Mutating a nanobody against an HTH merR-type domain-containing protein from Hyphomicrobiales

Target sequence: MSAADASPLVLSRDEAGEFLLPADMLAARFGWPTQTLRDYMRRGLVASRVERGEGEDAGRWRLSVRCGNRRWQAVVEADGTVGTQHVEVLSAGAPKPSR

Starting nanobody sequence: QVQLVESGGGLVQPGGSLRLSCVASGFKDLFSGSSAMGWFRQAPGKEREGLSRIDGGPDGTTSYSDSVKGRFTISRDNAKNTVYLQMNSLKPEDTAVYYCARREGSGGPKGLYLYWGQGTQVTVSS

Modelled complex:
């Protein structure tokens, strides 16, 4: 793990406090070139959801973005600071055999 | 196929004006009451910042950041699926790549700016 991976990520916000999700950040989390994610966006194949945090995440926001078989999720403070985040790969079936 | 394409950037002297356009395609109900369009910019070495927003729905409420209020005007043309940013009294510190973005109304209490264009460069210099 490089020291850069430990740096806090802070999302930009508009005047109403709504988050901007940079394409280059999301693409890096998916392990894709940024242009690949932009192509998915142009095709309308990226879905997002913002939920109010509950329980120990009260006062925070849960962001979710799905593209193809990948989903990025994060808990984000009201000021845009990204806390916990992860990417999962959603399987539709058995793994492909290797040779 | 959904797309946002910015245009109208260029080189301009201080005190000058530019009008940016953002043409949206593939969106149903681009200006529905649950959506909004916004302009953002990113200068070299700086964080991307929000500049202006125009809400969906018939009234089209606008808002502006303090850094551009009084100098920039957001507007829209629903028939052309286009949002504009009129930039007047430009200063060297307005030099940046300018992006339009679409705020999606999710099922929750907040939206998210997820769809945006590739950007258009504005350079304010002598």
């Amino acid at each position: 793990m490089s020291a850069a991976d430990a740096s806090p990520l802070v999302l930009s916000r508009d005047e109403a406090g709504e988050f901007l999700l940079p394409a280059d950040m999301l693409a890096a989390r998916f392990g894709w070139p940024t242009q690949t994610l932009r192509d998915y966006m142009r095709r309308g194949l990226v879905a997002s959801r913002v939920e109010r945090g509950e329980g120990e995440d009260a006062g925070r926001w849960r962001l979710s973005v799905r593209c193809g078989n990948r989903r990025w999720q994060a808990v984000v403070e009201a000021d845009g600071t990204v806390g916990t985040q992860h990417v999962e790969v959603l399987s539709a079936g058995a793994p492909k055999p290797s040779r | 196929q959904v797309q946002l394409v910015e245009s109208g950037g260029g080189l301009v002297q201080p005190g000058g004006s530019l009008r940016l356009s953002c043409v949206a395609s593939g969106f149903k109900d681009l200006f529905s009451g649950s959506s909004a369009m916004g302009w953002f910019r990113q200068a070299p070495g700086k964080e991307r910042e929000g500049l202006s927003r125009i809400d969906g729905g018939p009234d089209g409420t606008t808002s502006y950041s303090d850094s551009v209020k009084g100098r920039f005007t957001i507007s829209r043309d629903n028939a052309k699926n286009t949002v504009y940013l009129q930039m007047n009294s430009l200063k060297p510190e307005d030099t940046a790549v300018y992006y339009c973005a679409r705020r999606e109304g999710s099922g929750g209490p907040k939206g998210l700016y997820l769809y945006w264009g590739q950007g258009t460069q504005v350079t304010v210099s002598s």

The target site includes an acidic stretch (Asp14, Glu15, Glu18), a hydrophobic run (Phe19, Leu20, Leu21), strand residues such as Val50, Trp61 and Leu63, and helix residues such as Leu26, Arg38 and Met41. The starting binder meets it mainly through CDR3, with help from CDR2 and the framework.

All structures and binding changes here come from computer prediction, not from laboratory measurement. Numbering is sequential along each chain, rather than by an antibody scheme. Mutations are always in the binder, and each design is made from, and compared with, the best design so far.

1. Q: Leu114 in CDR3 rests against target Leu21, Met41 and Val46. Is predicted binding preserved, improved or reduced following p.Leu114Ile? A: Improved, and the mutation is carried forward. Isoleucine keeps the Leu21 contact while the others recede, so added contact does not explain the gain. Its β-branched shape may suit an extended backbone.

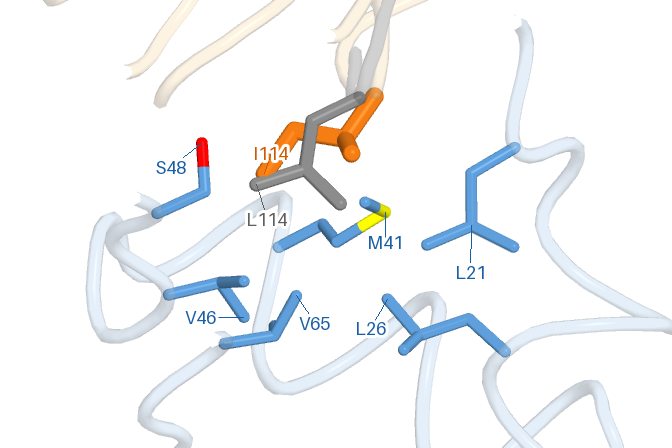
Mutation p.Leu114Ile near target Leu21, Met41 and Val46, with the old side chain gray, the new one orange and target residues blue. Dashes in these pictures mark polar contacts in a single prediction; a bond that most other predictions lack is treated as absent in the text.

2. Q: Arg53 in CDR2 forms a salt bridge with target Glu18. In CDR3, Glu104 grazes target Ser48, and Ser106 grazes Arg49 and Val50. Would I regret ordering p.Arg53Thr, p.Glu104Leu and p.Ser106Glu? A: Probably; predicted binding gets far worse. No reliable pose emerges. Losing the salt bridge is a plausible cause, though it is not tested separately.

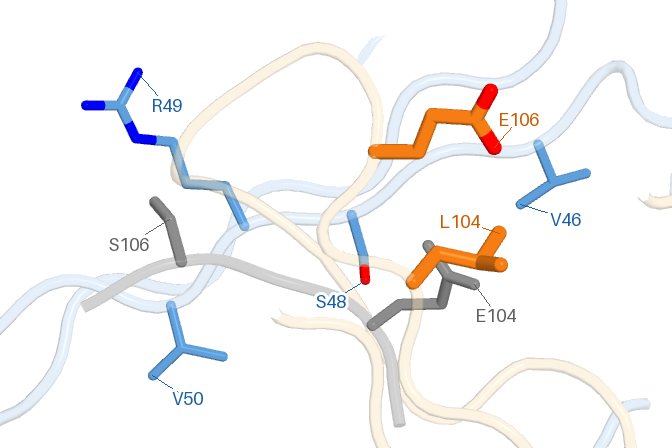
Mutations p.Glu104Leu and p.Ser106Glu, laid onto the earlier pose, near target Ser48, Arg49 and Val50.

3. Q: Glu104 skims target Ser48, Gly105 has no consistent partner, and Ile114 touches target Leu21. Do p.Glu104Gly, p.Gly105Pro and p.Ile114Leu give better predicted affinity? A: No, it is poorer. Pro105 and binder Gly107 gain backbone hydrogen bonds with target Ser48, but bonds to target Gly17 and Arg42 vanish. Leu114 regains Met41, yet undoing the earlier gain may contribute to the loss.

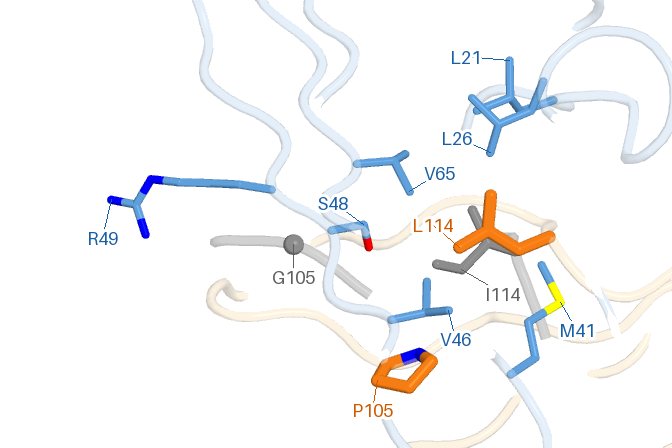
Mutations p.Ile114Leu and p.Gly105Pro with target Leu21, Met41 and Ser48.

4. Q: The backbone of CDR3 Gly111 hydrogen-bonds to target Glu18. Before I order p.Gly111Ser, is it expected to hurt binding? A: Yes, severely. The binder cannot be placed with confidence. This position probably needs glycine's small size or unusual backbone freedom.

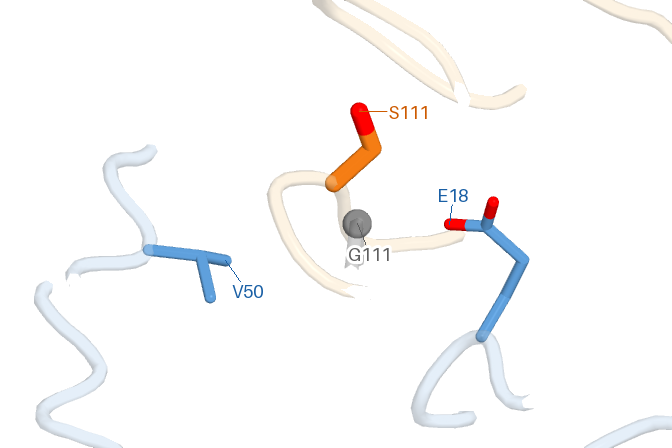
Mutation p.Gly111Ser with target Glu18 and Val50.

5. Q: In CDR3, Leu112 lies against target Phe19 and Leu21, while Tyr115 touches target Met41 and hydrogen-bonds to the Val46 backbone. Verdict on p.Leu112Phe with p.Tyr115Val? A: Predicted to be detrimental. The pose is uncertain. Phenylalanine may crowd the hydrophobic patch, and valine lacks tyrosine's reach and hydroxyl; either could matter.

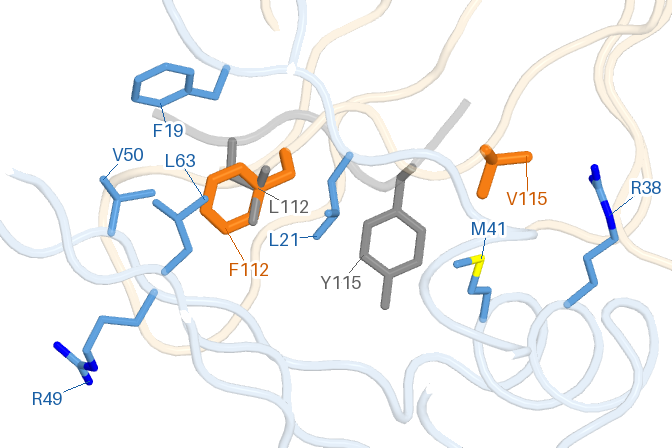
Mutations p.Leu112Phe and p.Tyr115Val with target Phe19, Leu21 and Met41.

6. Q: Tyr115 still meets target Met41 and Val46. Is modelled binding preserved, improved or reduced following p.Tyr115Trp? A: Greatly reduced, with no dependable pose. An aromatic ring alone seems insufficient: the indole may be too large, or unable to replace the hydroxyl's hydrogen bond.

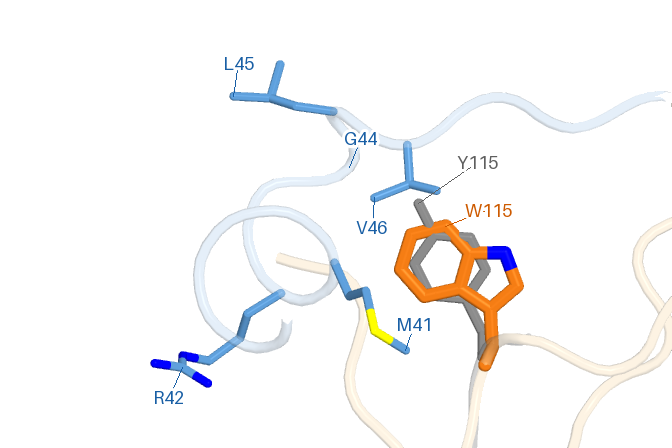
Mutation p.Tyr115Trp with target Met41, Arg42 and Val46.

7. Q: Ser106 brushes target Arg49 and Val50, and Gly111 bonds to target Glu18. Would I regret ordering p.Ser106Met with p.Gly111Arg? A: Probably; computed binding falls sharply. No convincing complex forms. Although arginine complements the nearby acids in charge, the result fits the idea that position 111 has no room for a side chain.

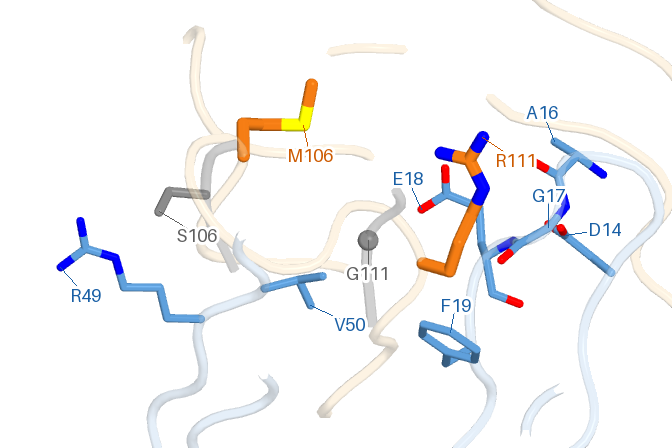
Mutations p.Gly111Arg and p.Ser106Met, laid onto the earlier pose, near target Glu18, Arg49 and Val50.

8. Q: CDR3 Arg103 lies against target Glu18 and forms a salt bridge with it. Does p.Arg103Lys give better predicted affinity? A: No, it is poorer. Lysine touches Glu18 without the bridge, and binder Pro109 and Lys110 lose contacts too. In this setting, the geometry of the charged group appears to matter.

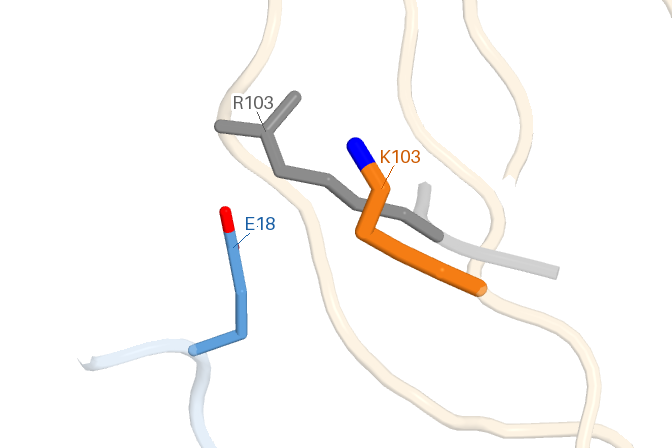
Mutation p.Arg103Lys beside target Glu18.

9. Q: Glu104 grazes target Ser48. CDR3 Lys110 bonds to the target Gly17 backbone and touches Phe19, Val50 and Trp61, while Leu112 meets target Phe19 and Leu21. Are p.Glu104Gly, p.Lys110Val and p.Leu112Ile expected to hurt binding? A: No, they help, and all are carried forward. Gly104 remains peripheral, Val110 keeps the hydrophobic contacts without the hydrogen bond, and Ile112 adds target Val50 and Leu63. Branched, nonpolar side chains plausibly suit this greasy strand surface.

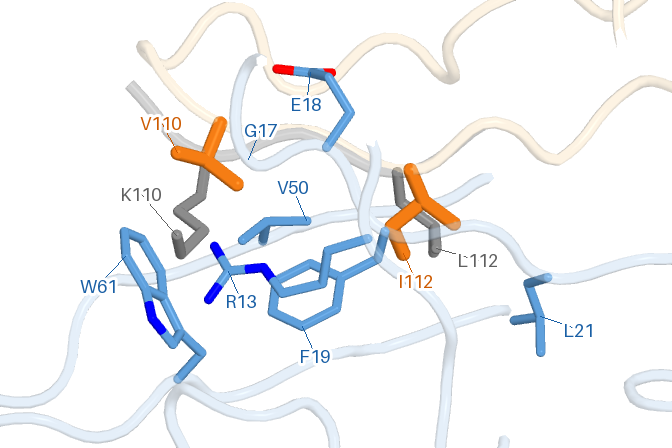
Mutations p.Leu112Ile and p.Lys110Val with target Phe19, Leu21, Val50 and Trp61.

10. Q: Arg53 pairs with target Glu18. CDR3 Tyr113 also touches Glu18, and its backbone bonds to those of target Phe19 and Leu21. Verdict on p.Arg53Tyr with p.Tyr113Leu? A: Strongly detrimental in the prediction. The binder finds no clear placement, perhaps because it loses both a positive charge and the ring at position 113.

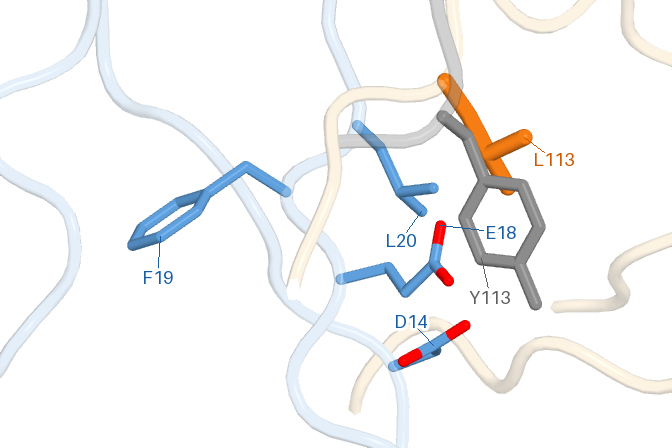
Mutation p.Tyr113Leu with target Asp14, Glu18, Phe19 and Leu20.

11. Q: Arg53 bridges to target Glu18, which CDR3 Pro109 only brushes. Is predicted binding preserved, improved or reduced following p.Arg53Asn and p.Pro109Arg? A: Greatly reduced, leaving no trustworthy pose. An arginine at 109 apparently cannot stand in for the one at 53, and it may do harm itself.

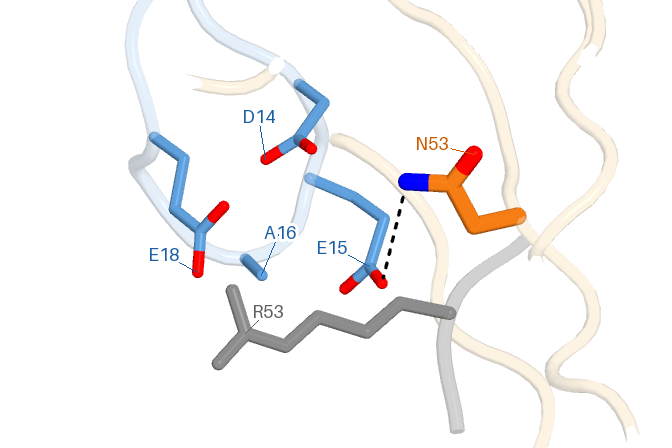
Mutation p.Arg53Asn with target Asp14, Glu15 and Glu18.

12. Q: Val110 sits against target Phe19, Val50 and Trp61. Would I regret ordering p.Val110Lys? A: Probably; modelled binding gets far worse. The pose shifts, and lysine leaves the hydrophobic patch to touch target Glu18 and bond to the Ala16 backbone. This lone reversal shows that valine matters in the current design, probably by anchoring the loop on that patch.

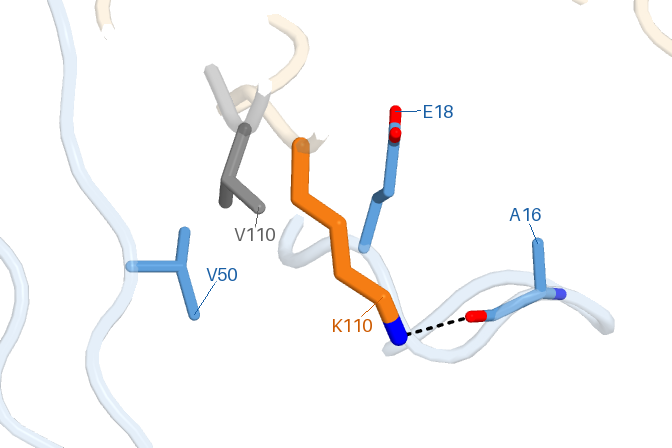
Mutation p.Val110Lys, with the old binder laid onto the new pose, near target Ala16, Glu18 and Val50.

13. Q: Pro109 skims target Glu18, while Tyr113 leans on it and pairs with the target backbone. Do p.Pro109Arg and p.Tyr113Val give better predicted affinity? A: No, it is far poorer. There is no reliable complex to inspect. Losing proline's rigidity or tyrosine's broad ring could be responsible.

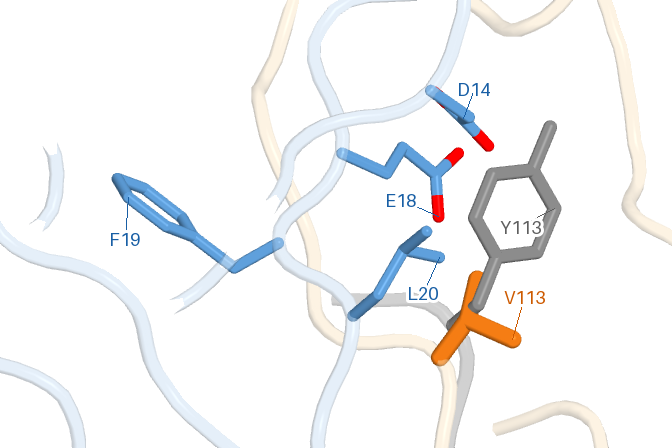
Mutation p.Tyr113Val with target Asp14, Glu18, Phe19 and Leu20.

14. Q: Arg103 forms a salt bridge with target Glu18, which Tyr113 also touches. Before I order p.Arg103Lys with p.Tyr113Trp, are they expected to hurt binding? A: No, they help, and both are carried forward. Lys103 keeps the bridge this time. Trp113 retains the Glu18 contact and backbone pairing, adds a hydrogen bond to target Asp14 and reaches Leu20. The indole may suit this mixed polar and nonpolar spot, though neither mutation is tested alone in this background.

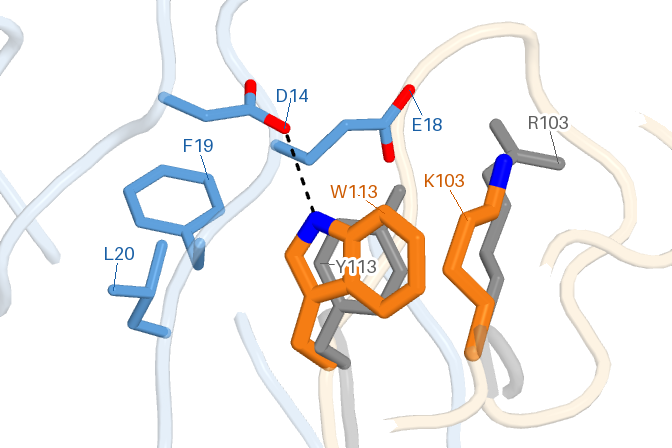
Mutations p.Tyr113Trp and p.Arg103Lys with target Asp14, Glu18 and Leu20.

15. Q: Trp113 engages target Asp14, Glu18 and Leu20, and Ile114 now nestles against target Leu26 and Val65. Verdict on p.Trp113Phe with p.Ile114Tyr? A: Predicted to be strongly detrimental. The pose changes: Phe113 pairs with the backbone of target Leu21 and Ala23 instead of Phe19 and Leu21, and Tyr114 meets target Arg38 and Met41. Extra bulk at 114 or the lost Asp14 bond may let the pairing slip.

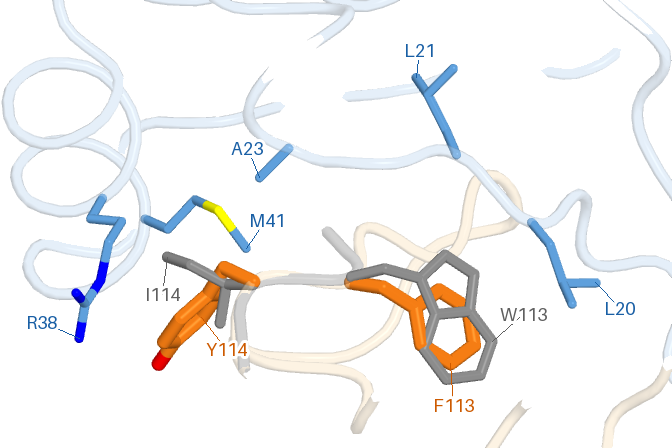
Mutations p.Trp113Phe and p.Ile114Tyr, with the old binder laid onto the new pose, near target Leu21, Ala23, Arg38 and Met41.

16. Q: Gly104 grazes target Ser48, Ile112 contacts target Phe19, Leu21, Val50 and Leu63, and Tyr115 covers target Met41. Is computed binding preserved, improved or reduced following p.Gly104Arg, p.Ile112Leu and p.Tyr115Ser? A: Greatly reduced, with no settled pose. Earlier designs dock with Leu112, so the lost ring or the added arginine may matter more.

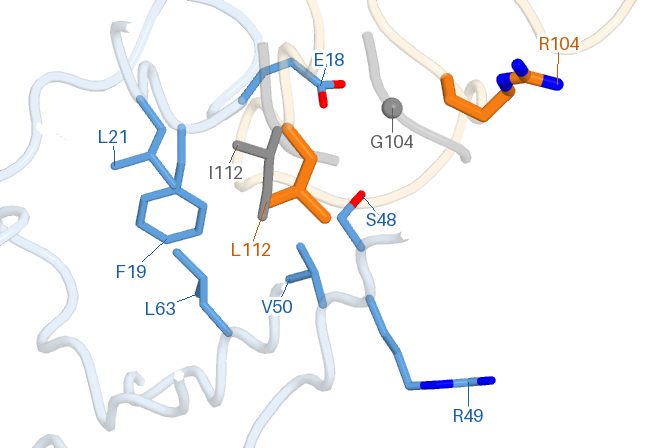
Mutations p.Ile112Leu and p.Gly104Arg, laid onto the earlier pose, near target Phe19, Ser48 and Val50.

17. Q: Gly104 and Pro109 lightly touch target Ser48 and Glu18, respectively. Would I regret ordering p.Gly104Asn with p.Pro109Asn? A: Not really; predicted binding is about unchanged, and the pair is not kept. Both asparagines stay at the fringe, which may explain the tolerance. The binder's Lys103 salt bridge disappears without evident cost.

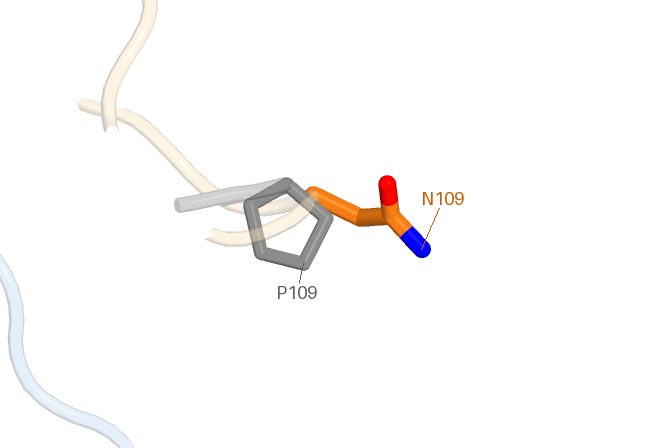
Mutation p.Pro109Asn, with no target residue close enough to draw.

18. Q: Trp113 contacts target Asp14, Glu18 and Leu20, and Ile114 contacts target Leu26 and Val65. Do p.Trp113Arg and p.Ile114Phe give better predicted affinity? A: No, it is far poorer. The placement is unreliable. Arginine may be a poor substitute for the broad indole, and a ring may again be too bulky at 114.

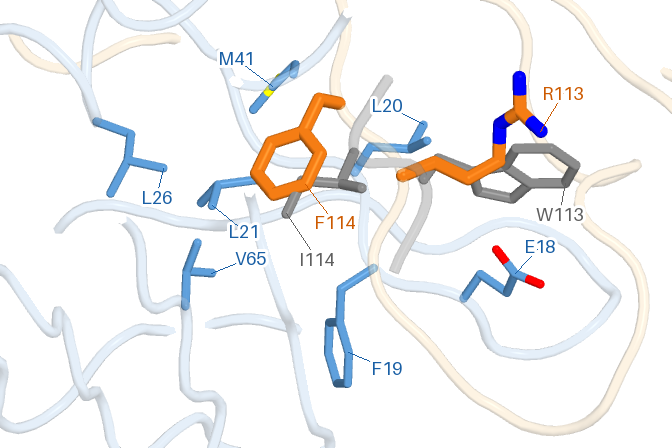
Mutations p.Trp113Arg and p.Ile114Phe with target Glu18, Leu20, Leu26 and Val65.

19. Q: Ser106 brushes target Ser48, Gly111 bonds to target Glu18 and Phe19, and Ile112 occupies the hydrophobic patch. Are p.Ser106Thr, p.Gly111Leu and p.Ile112Thr expected to hurt binding? A: Yes, severely. No credible pose results. Leucine probably crowds position 111, while threonine would put a hydroxyl against a nonpolar surface.

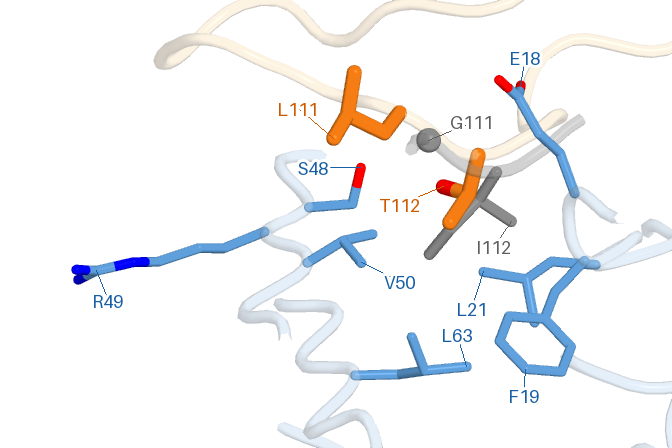
Mutations p.Ile112Thr and p.Gly111Leu with target Glu18, Phe19, Val50 and Leu63.

The best design overall is design 14: QVQLVESGGGLVQPGGSLRLSCVASGFKDLFSGSSAMGWFRQAPGKEREGLSRIDGGPDGTTSYSDSVKGRFTISRDNAKNTVYLQMNSLKPEDTAVYYCARKGGSGGPVGIWIYWGQGTQVTVSS

It carries p.Arg103Lys, p.Glu104Gly, p.Lys110Val, p.Leu112Ile, p.Tyr113Trp and p.Leu114Ile. Its predicted binding is far better than the starting nanobody's, with moderate confidence in the modelled interface.

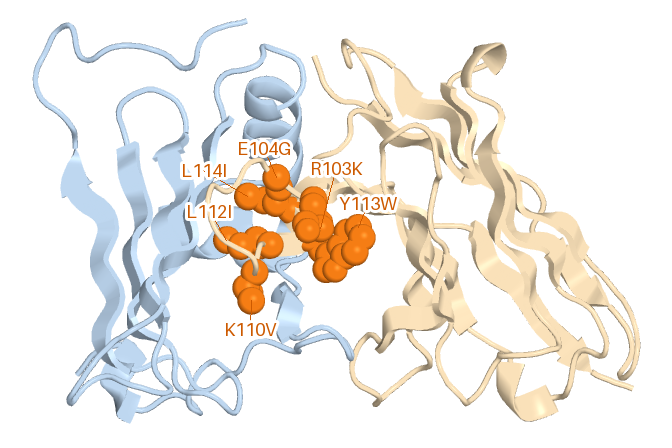
The final complex, with the target pale blue, the binder pale orange and side chains that differ from the start as orange spheres.

The predictions favor a binder whose CDR3 residues 110 to 115 run along the target, pairing backbones with target Phe19 and Leu21. They prefer β-branched hydrophobic side chains at alternating positions: Val110 on target Phe19 and Trp61, Ile112 among target Phe19, Leu21, Val50 and Leu63, and Ile114 against target Leu26 and Val65. Alongside these, they favor glycine at 111, tryptophan at 113 to reach target Asp14 and Leu20, and tyrosine at 115 over target Met41.

Positive residues at binder positions 53 and 103 face target Glu18 in every improved design, although Arg53 is never changed alone and the bridge from 103 can be lost. Binder positions 104 and 109 tolerate asparagine. The predictions argue against replacing Gly111, returning lysine to 110 or enlarging Tyr115. On the weaker evidence of combined mutations, they also discourage removing Arg53, placing rings at 112 or 114, and using nonaromatic residues at 113.